# Side-chain substitutions in a minibinder against a Ppx/GppA phosphatase domain-containing protein

The surface covered by the binder was a largely helical face of a Ppx/GppA phosphatase domain-containing protein from Burkholderiales. It combined a stretch rich in glutamate and aspartate with hydrophobic side chains and scattered arginines.

Target sequence: MSGERVFLRLGATATWLERDGDEDQGRSLALDVGSASTAQRFFRGDLPTPLELERAIDHVEDELMRAVAWTAGRSTLVADHPLVRALAQAEGPAGAVLTREVVEGLFQRLASGALGDPSALRGLPAGKEAAATLLILRELMHHLGFSQVVVAPPSPGAALP

Starting minibinder, 94 residues: SRELLREALEIAMRFIASGGDPELADEVEDAMIAAFEEAGAEVEVDEETNEVTIDAEDPDPAEVERLIFIVRLIRRLVRDYDPTARNVLLRILN

In silico complex, binder last:
Amino acid sequence: MSGERVFLRLGATATWLERDGDEDQGRSLALDVGSASTAQRFFRGDLPTPLELERAIDHVEDELMRAVAWTAGRSTLVADHPLVRALAQAEGPAGAVLTREVVEGLFQRLASGALGDPSALRGLPAGKEAAATLLILRELMHHLGFSQVVVAPPSPGAALP
Amino acid sequence: SRELLREALEIAMRFIASGGDPELADEVEDAMIAAFEEAGAEVEVDEETNEVTIDAEDPDPAEVERLIFIVRLIRRLVRDYDPTARNVLLRILN
């Protein structure tokens, strides 16, 4: 049996998880953490301080606990998000997948930059919303056990007139 | 105070080397808090909110912020063996 996929939408004020399958637990879950709302609440400037990162981690982790049972046994996130796409393209020629190990390493570089190592930030997307997005993605993968995020193609229905 | 910090680092390194042995988890957190208190920084943690407060004589706000940060890293390390907390802590402790 292979793991089932969870569709991830990283929004400005919320994060949505969607899945196919067992209707007993529902097909979607909304988490009250978003890239803009987390950045605005916890980060004063474009580069978070170390304490600001820790407070954001605690907040996001607390909200993710609502998803633990819902995501159990699922190992792959699928996301259509510009930052995820950019990070995946920077990681290799296929540009389609970020592993948990890669995302962890990217987040560790953000944390190193916050500790005063600006060379760790070279090549990372800039700005506090990008930092919040990476933090949320990392927390999702670390706490809910996702081993990879696959870049979804852009939705063709949204682009058509 | 540097002697206590070095002893706490040794316990933390054993915790990390053990892959997060829960018998060492309480010892790591207690040792780091004791090292900060020996240095004159009383540490309190609200277990329900995870708020960390530092009560120190003649506090430097930047140093207080740094101590709060270290305590929160240690709690993440011992609660779920967070690999980012592990690596950040190793970097700042040398």

All structures and binding effects were model predictions, and experiments might show otherwise. Each candidate carried substitutions in the binder and was compared with the parent sequence, the best design up to that point.

## The binder's second and third helices

The first candidate carried Met32→Phe in helix 2, where methionine made no lasting contact with the target. It was predicted to bind far better and became the parent sequence. Phe32 also stayed off the target, although binder Asp80 gained a hydrogen bond to target His142. The contacts did not explain so large a gain; the ring may have improved the binder's internal packing.

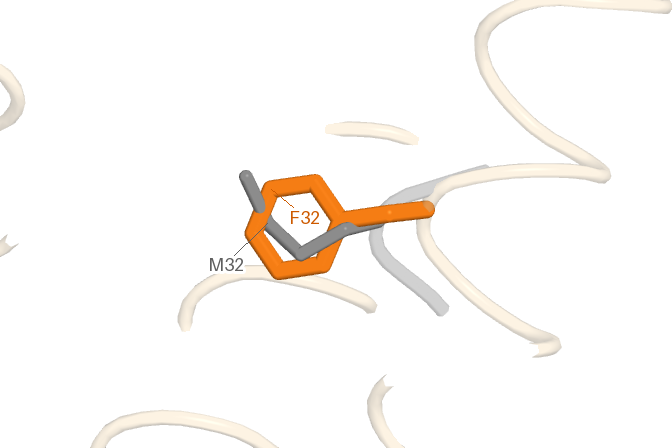
Met32→Phe, with the old side chain gray and the new one orange; target residues, blue in close-ups, lay too far away to be drawn. The close-ups each come from a single predicted structure, whose polar contacts are dashed; a bond that most other predictions lack is treated as absent in the text.

Phe69→Leu and Asp80→Lys came together in helix 3. Phe69 had rested against target Pro50, Leu51, Glu54 and Leu115, and Asp80 against target His142. The pair ranked better and was kept. Leu69 retained only Pro50 and Leu51, while Lys80 formed a salt bridge with target Glu61. Further bridges joined binder Glu51 to target Arg55 and binder Arg72 to target Glu54. Better charge matching probably helped, though neither substitution could be credited alone.

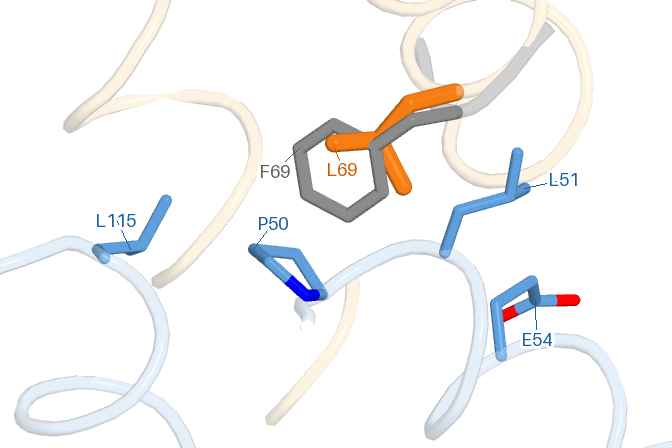
Phe69→Leu beside target Pro50, Leu51, Glu54 and Leu115.

Arg76→Phe replaced an arginine that touched target Ile57 and formed salt bridges with Glu54, Asp58 and Glu61. This candidate ranked far worse and was dropped. It could not be placed reliably on the target, presumably because an uncharged ring offered the acidic cluster no countercharge.

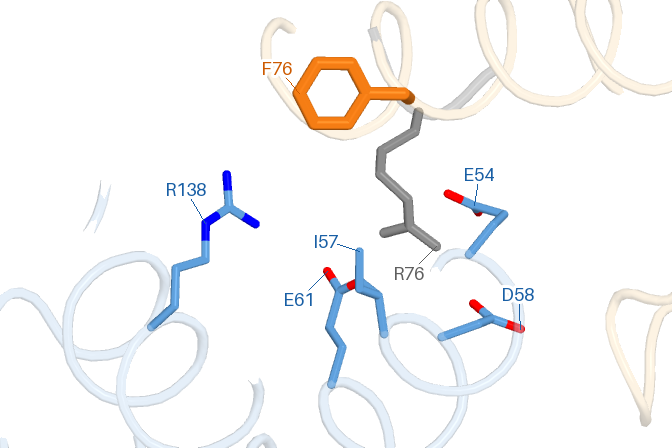
Arg76→Phe, overlaid on the parent's pose, with target Glu54, Ile57, Asp58, Glu61 and Arg138.

Leu69→Met altered the side chain lying against target Pro50 and Leu51. Predicted binding was far worse, so leucine stayed. The binding arrangement became uncertain, leaving no contacts to explain the result. Flexible methionine may have defined this contact less well than either leucine or phenylalanine.

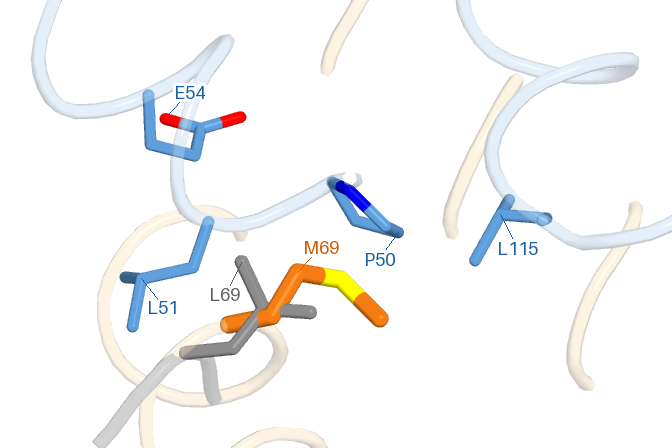
Leu69→Met near target Pro50, Leu51, Glu54 and Leu115.

Next door, Ile68→Leu exchanged a residue touching target Leu51 for its isomer. The candidate ranked far worse and was set aside. Leu68 still met Leu51, but the bridges from binder Glu51 to target Arg55 and from binder Arg72 to target Glu54 disappeared, and binder Arg76 approached the like-charged target Arg138. Moving the side-chain branch perhaps shifted the helix enough to disturb these pairings.

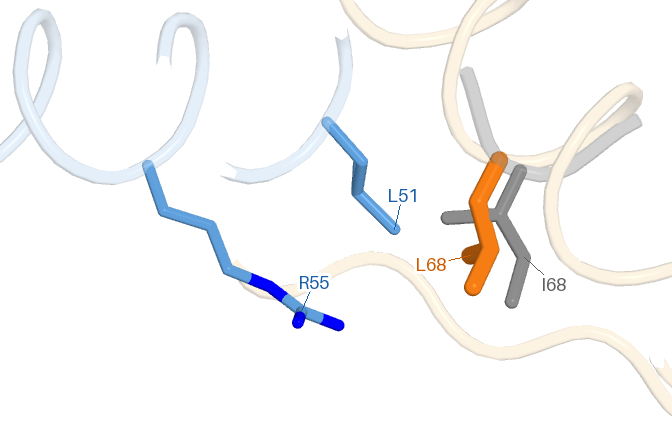
Ile68→Leu with target Leu51 and Arg55.

## The fourth helix and the edges of the interface

Thr84→Phe changed a helix 4 residue that hydrogen-bonded to target Glu104 and Arg138 and touched Phe107 and Gln108. The result was predicted to bind better and became the parent sequence. The ring lay among target Leu53, Glu54, Ile57, Phe107 and Ala111, and binder Leu73 came into contact with target Glu54. Filling this mostly hydrophobic pocket apparently outweighed the lost hydrogen bonds.

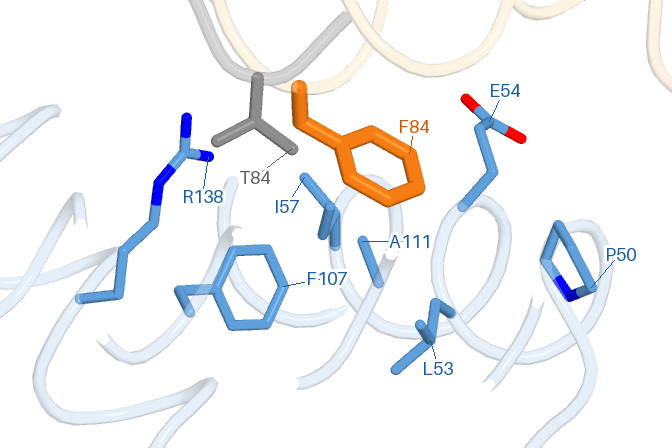
Thr84→Phe among target Leu53, Glu54, Ile57, Phe107, Ala111 and Arg138.

Farther along the helix, Arg91→Met was combined with Ile92→Trp. Arg91 had leaned on target Leu115, which Ile92 only grazed. The combination ranked worse and was not kept. Met91 reached target Ser112 as well as Leu115, but Trp92 found no consistent partner, and binder Leu73 left target Glu54. The bulky tryptophan may have fitted poorly, although its effect was not isolated.

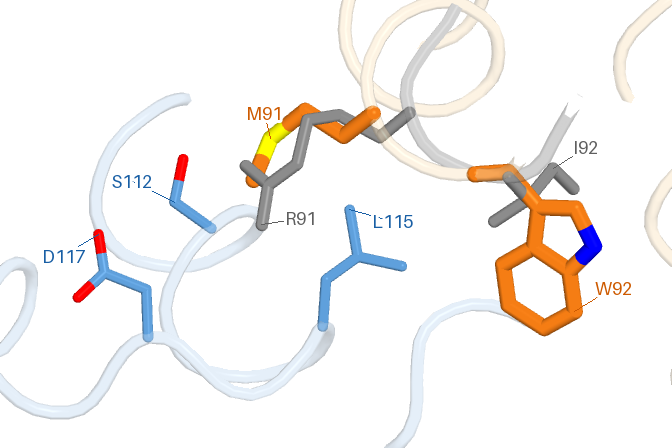
Arg91→Met and Ile92→Trp near target Ser112, Leu115 and Asp117.

Asn50→Asp, in strand 2, accompanied Pro83→His at the start of helix 4. Asn50 had hydrogen-bonded to target Asp58, and Pro83 had sat against target Glu104 and His142. This candidate was predicted to bind worse, leaving the parent sequence unchanged. Asp50 faced Asp58 with the same charge, while His83 merely brushed target Glu104, Gln108 and Arg138. Repulsion, looser packing or both could have been responsible.

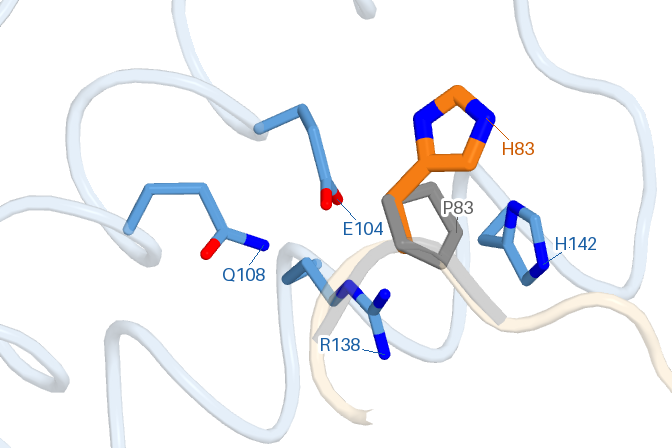
Pro83→His with target Glu104, Gln108, Arg138 and His142.

Glu65→Arg and Arg91→Val involved residues touching target Leu51 and Leu115, respectively. The ranking was about the same, and the parent sequence was retained. Both new side chains kept those partners, suggesting that nonpolar contact mattered more than charge at these positions.

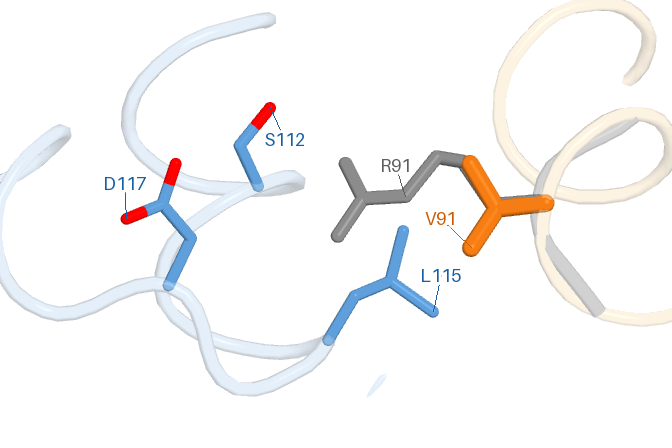
Arg91→Val beside target Ser112, Leu115 and Asp117.

Glu10→Arg in helix 1 and Glu63→Tyr in helix 3 replaced glutamates with no persistent target contact. Predicted binding was essentially unchanged, and neither was carried forward. The new residues also stayed clear of the target, which probably explained their lack of effect.

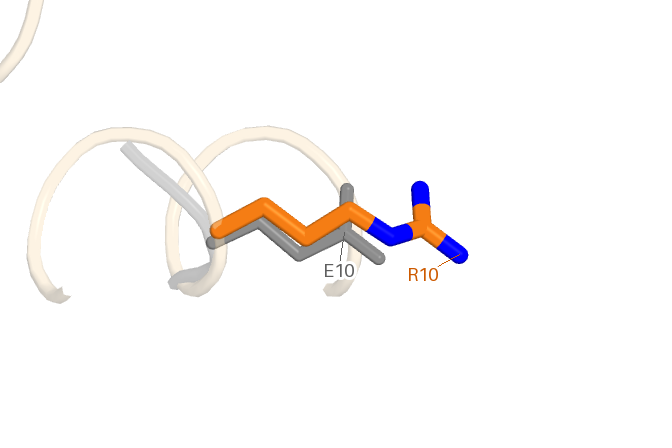
Glu10→Arg, with no target residue near enough to be shown.

## Around the target's acidic helix

Arg72→Tyr replaced an arginine that bridged target Glu54 and Asp58 while lying near the positive Arg55. It ranked far worse and was discarded. Tyr72 settled against target Leu51 and Arg55 without those bridges. Binder Glu51 also lost its bridge to target Arg55, and binder Val88 its contact with target Leu115. Pairing with the acids seemed to matter more than relieving the nearby repulsion.

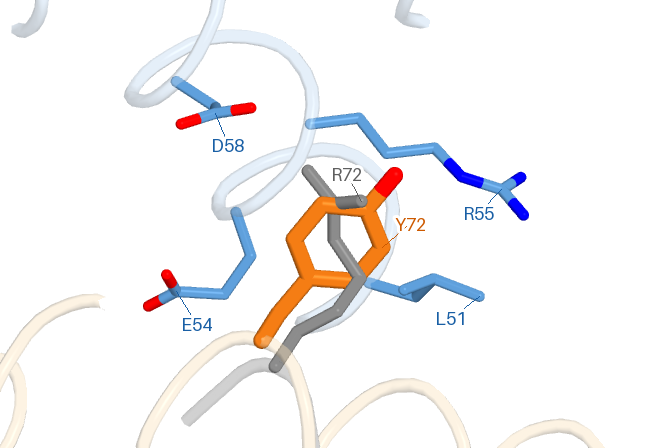
Arg72→Tyr with target Leu51, Glu54, Arg55 and Asp58.

In strand 2, Asn50→Ile and Glu51→Gly changed the hydrogen-bond partner of target Asp58 and the salt-bridge partner of target Arg55. The pair was predicted to bind far worse and was not adopted. Neither new residue held on to the target. The lost polar contacts were a likely cause, and glycine may also have loosened the strand, but the two effects could not be separated.

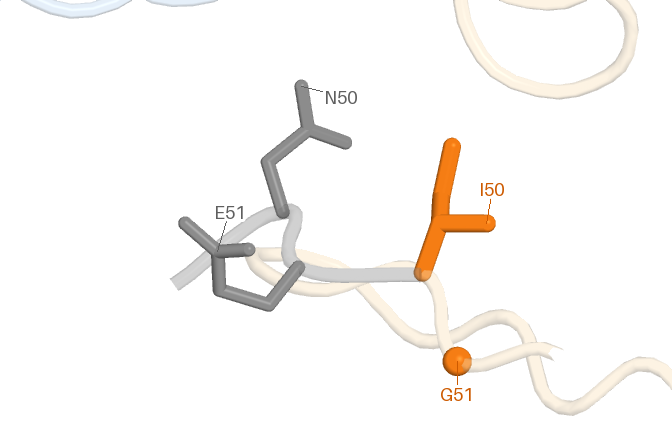
Asn50→Ile and Glu51→Gly, with the parent overlaid on the new pose and no target residue within drawing range.

Phe84→Asp changed the ring lodged among target Leu53, Glu54, Ile57, Phe107 and Ala111. The candidate ranked far worse, so phenylalanine remained. Asp84 gained a hydrogen bond to target Gln108 and a salt bridge to Arg138, but sat near the negative Glu104 and left the pocket unfilled. Binder Arg76 also lost its contacts with target Ile57 and Asp58. As with threonine, polar bonds appeared to be a poor trade for hydrophobic burial.

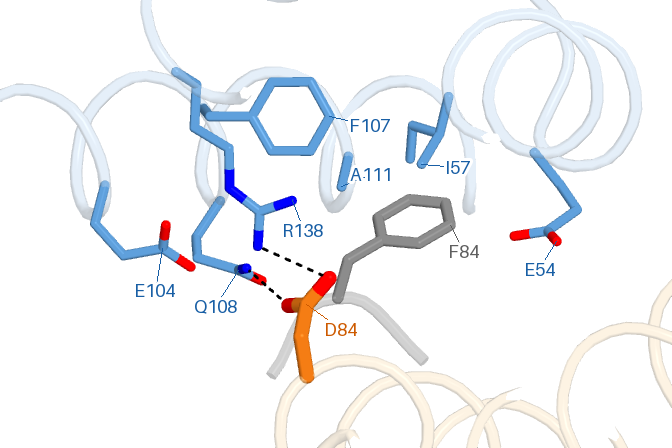
Phe84→Asp among target Ile57, Glu104, Phe107, Gln108, Ala111 and Arg138.

Thr49→Ser and Asp82→Ala both fell in loops. Thr49 had skimmed target Asp58, while Asp82 had bridged target Arg138 close to the acidic Glu61, Glu104 and Glu139. Predicted binding was far worse, and the pair was dropped. No dependable complex emerged. Asp82 may have anchored the loop through Arg138 despite the surrounding acids, though a role for position 49 could not be excluded.

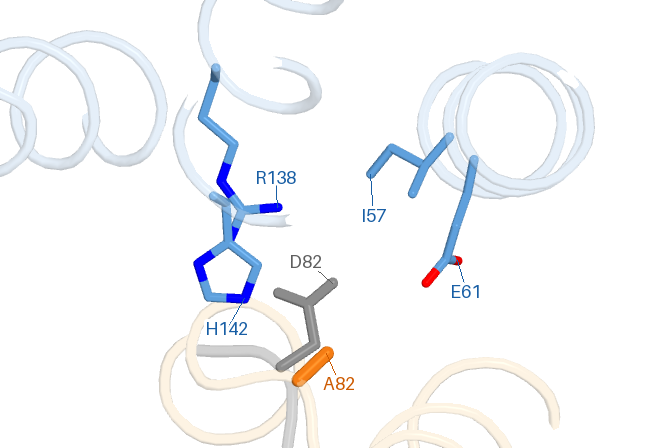
Asp82→Ala near target Ile57, Glu61, Arg138 and His142.

Leu73→Glu altered a helix 3 residue in contact with target Glu54. This candidate ranked far worse and was not kept. Its position on the target was unresolved; the added carboxylate plausibly repelled Glu54.

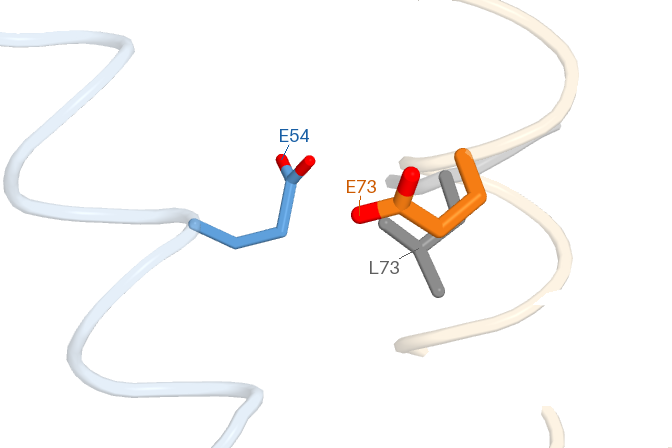
Leu73→Glu beside target Glu54.

## The interface as a whole

The best design carried Met32→Phe, Phe69→Leu, Asp80→Lys and Thr84→Phe. It was predicted to bind far better than the start, with a confidently modelled interface.

Final sequence: SRELLREALEIAMRFIASGGDPELADEVEDAFIAAFEEAGAEVEVDEETNEVTIDAEDPDPAEVERLILIVRLIRRLVRKYDPFARNVLLRILN

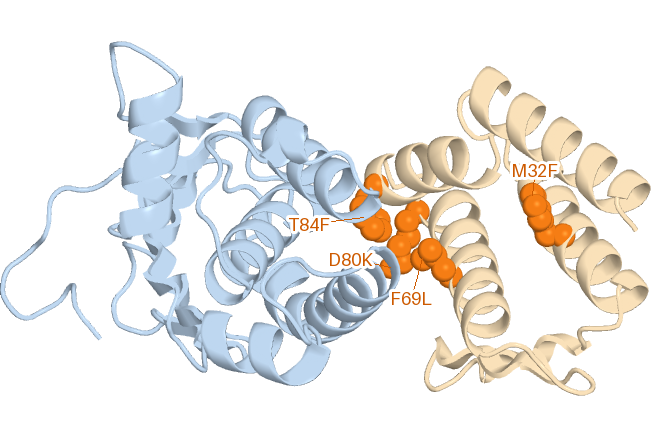
The final complex, with the target pale blue, the binder pale orange and side chains that differed from the start as orange spheres.

The predictions favored a binder that met target Glu54, Asp58 and Glu61 with positive side chains, namely Arg72, Arg76 and probably Lys80. They also favored a large hydrophobic residue, Phe84, in the pocket lined by target Leu53, Ile57, Phe107 and Ala111. Shape mattered around target Pro50 and Leu51, where binder Ile68 and Leu69 ranked far better than close chemical relatives. Away from the interface, phenylalanine was preferred at binder position 32.

Paired substitutions suggested keeping binder Asn50, Glu51 and Asp82 opposite target Asp58, Arg55 and Arg138, whereas binder positions 65 and 91 appeared more tolerant. In the binder, the predictions argued against aromatic residues in place of the central arginines, acidic residues at positions 73 or 84, and assuming that a conservative hydrophobic exchange would be harmless.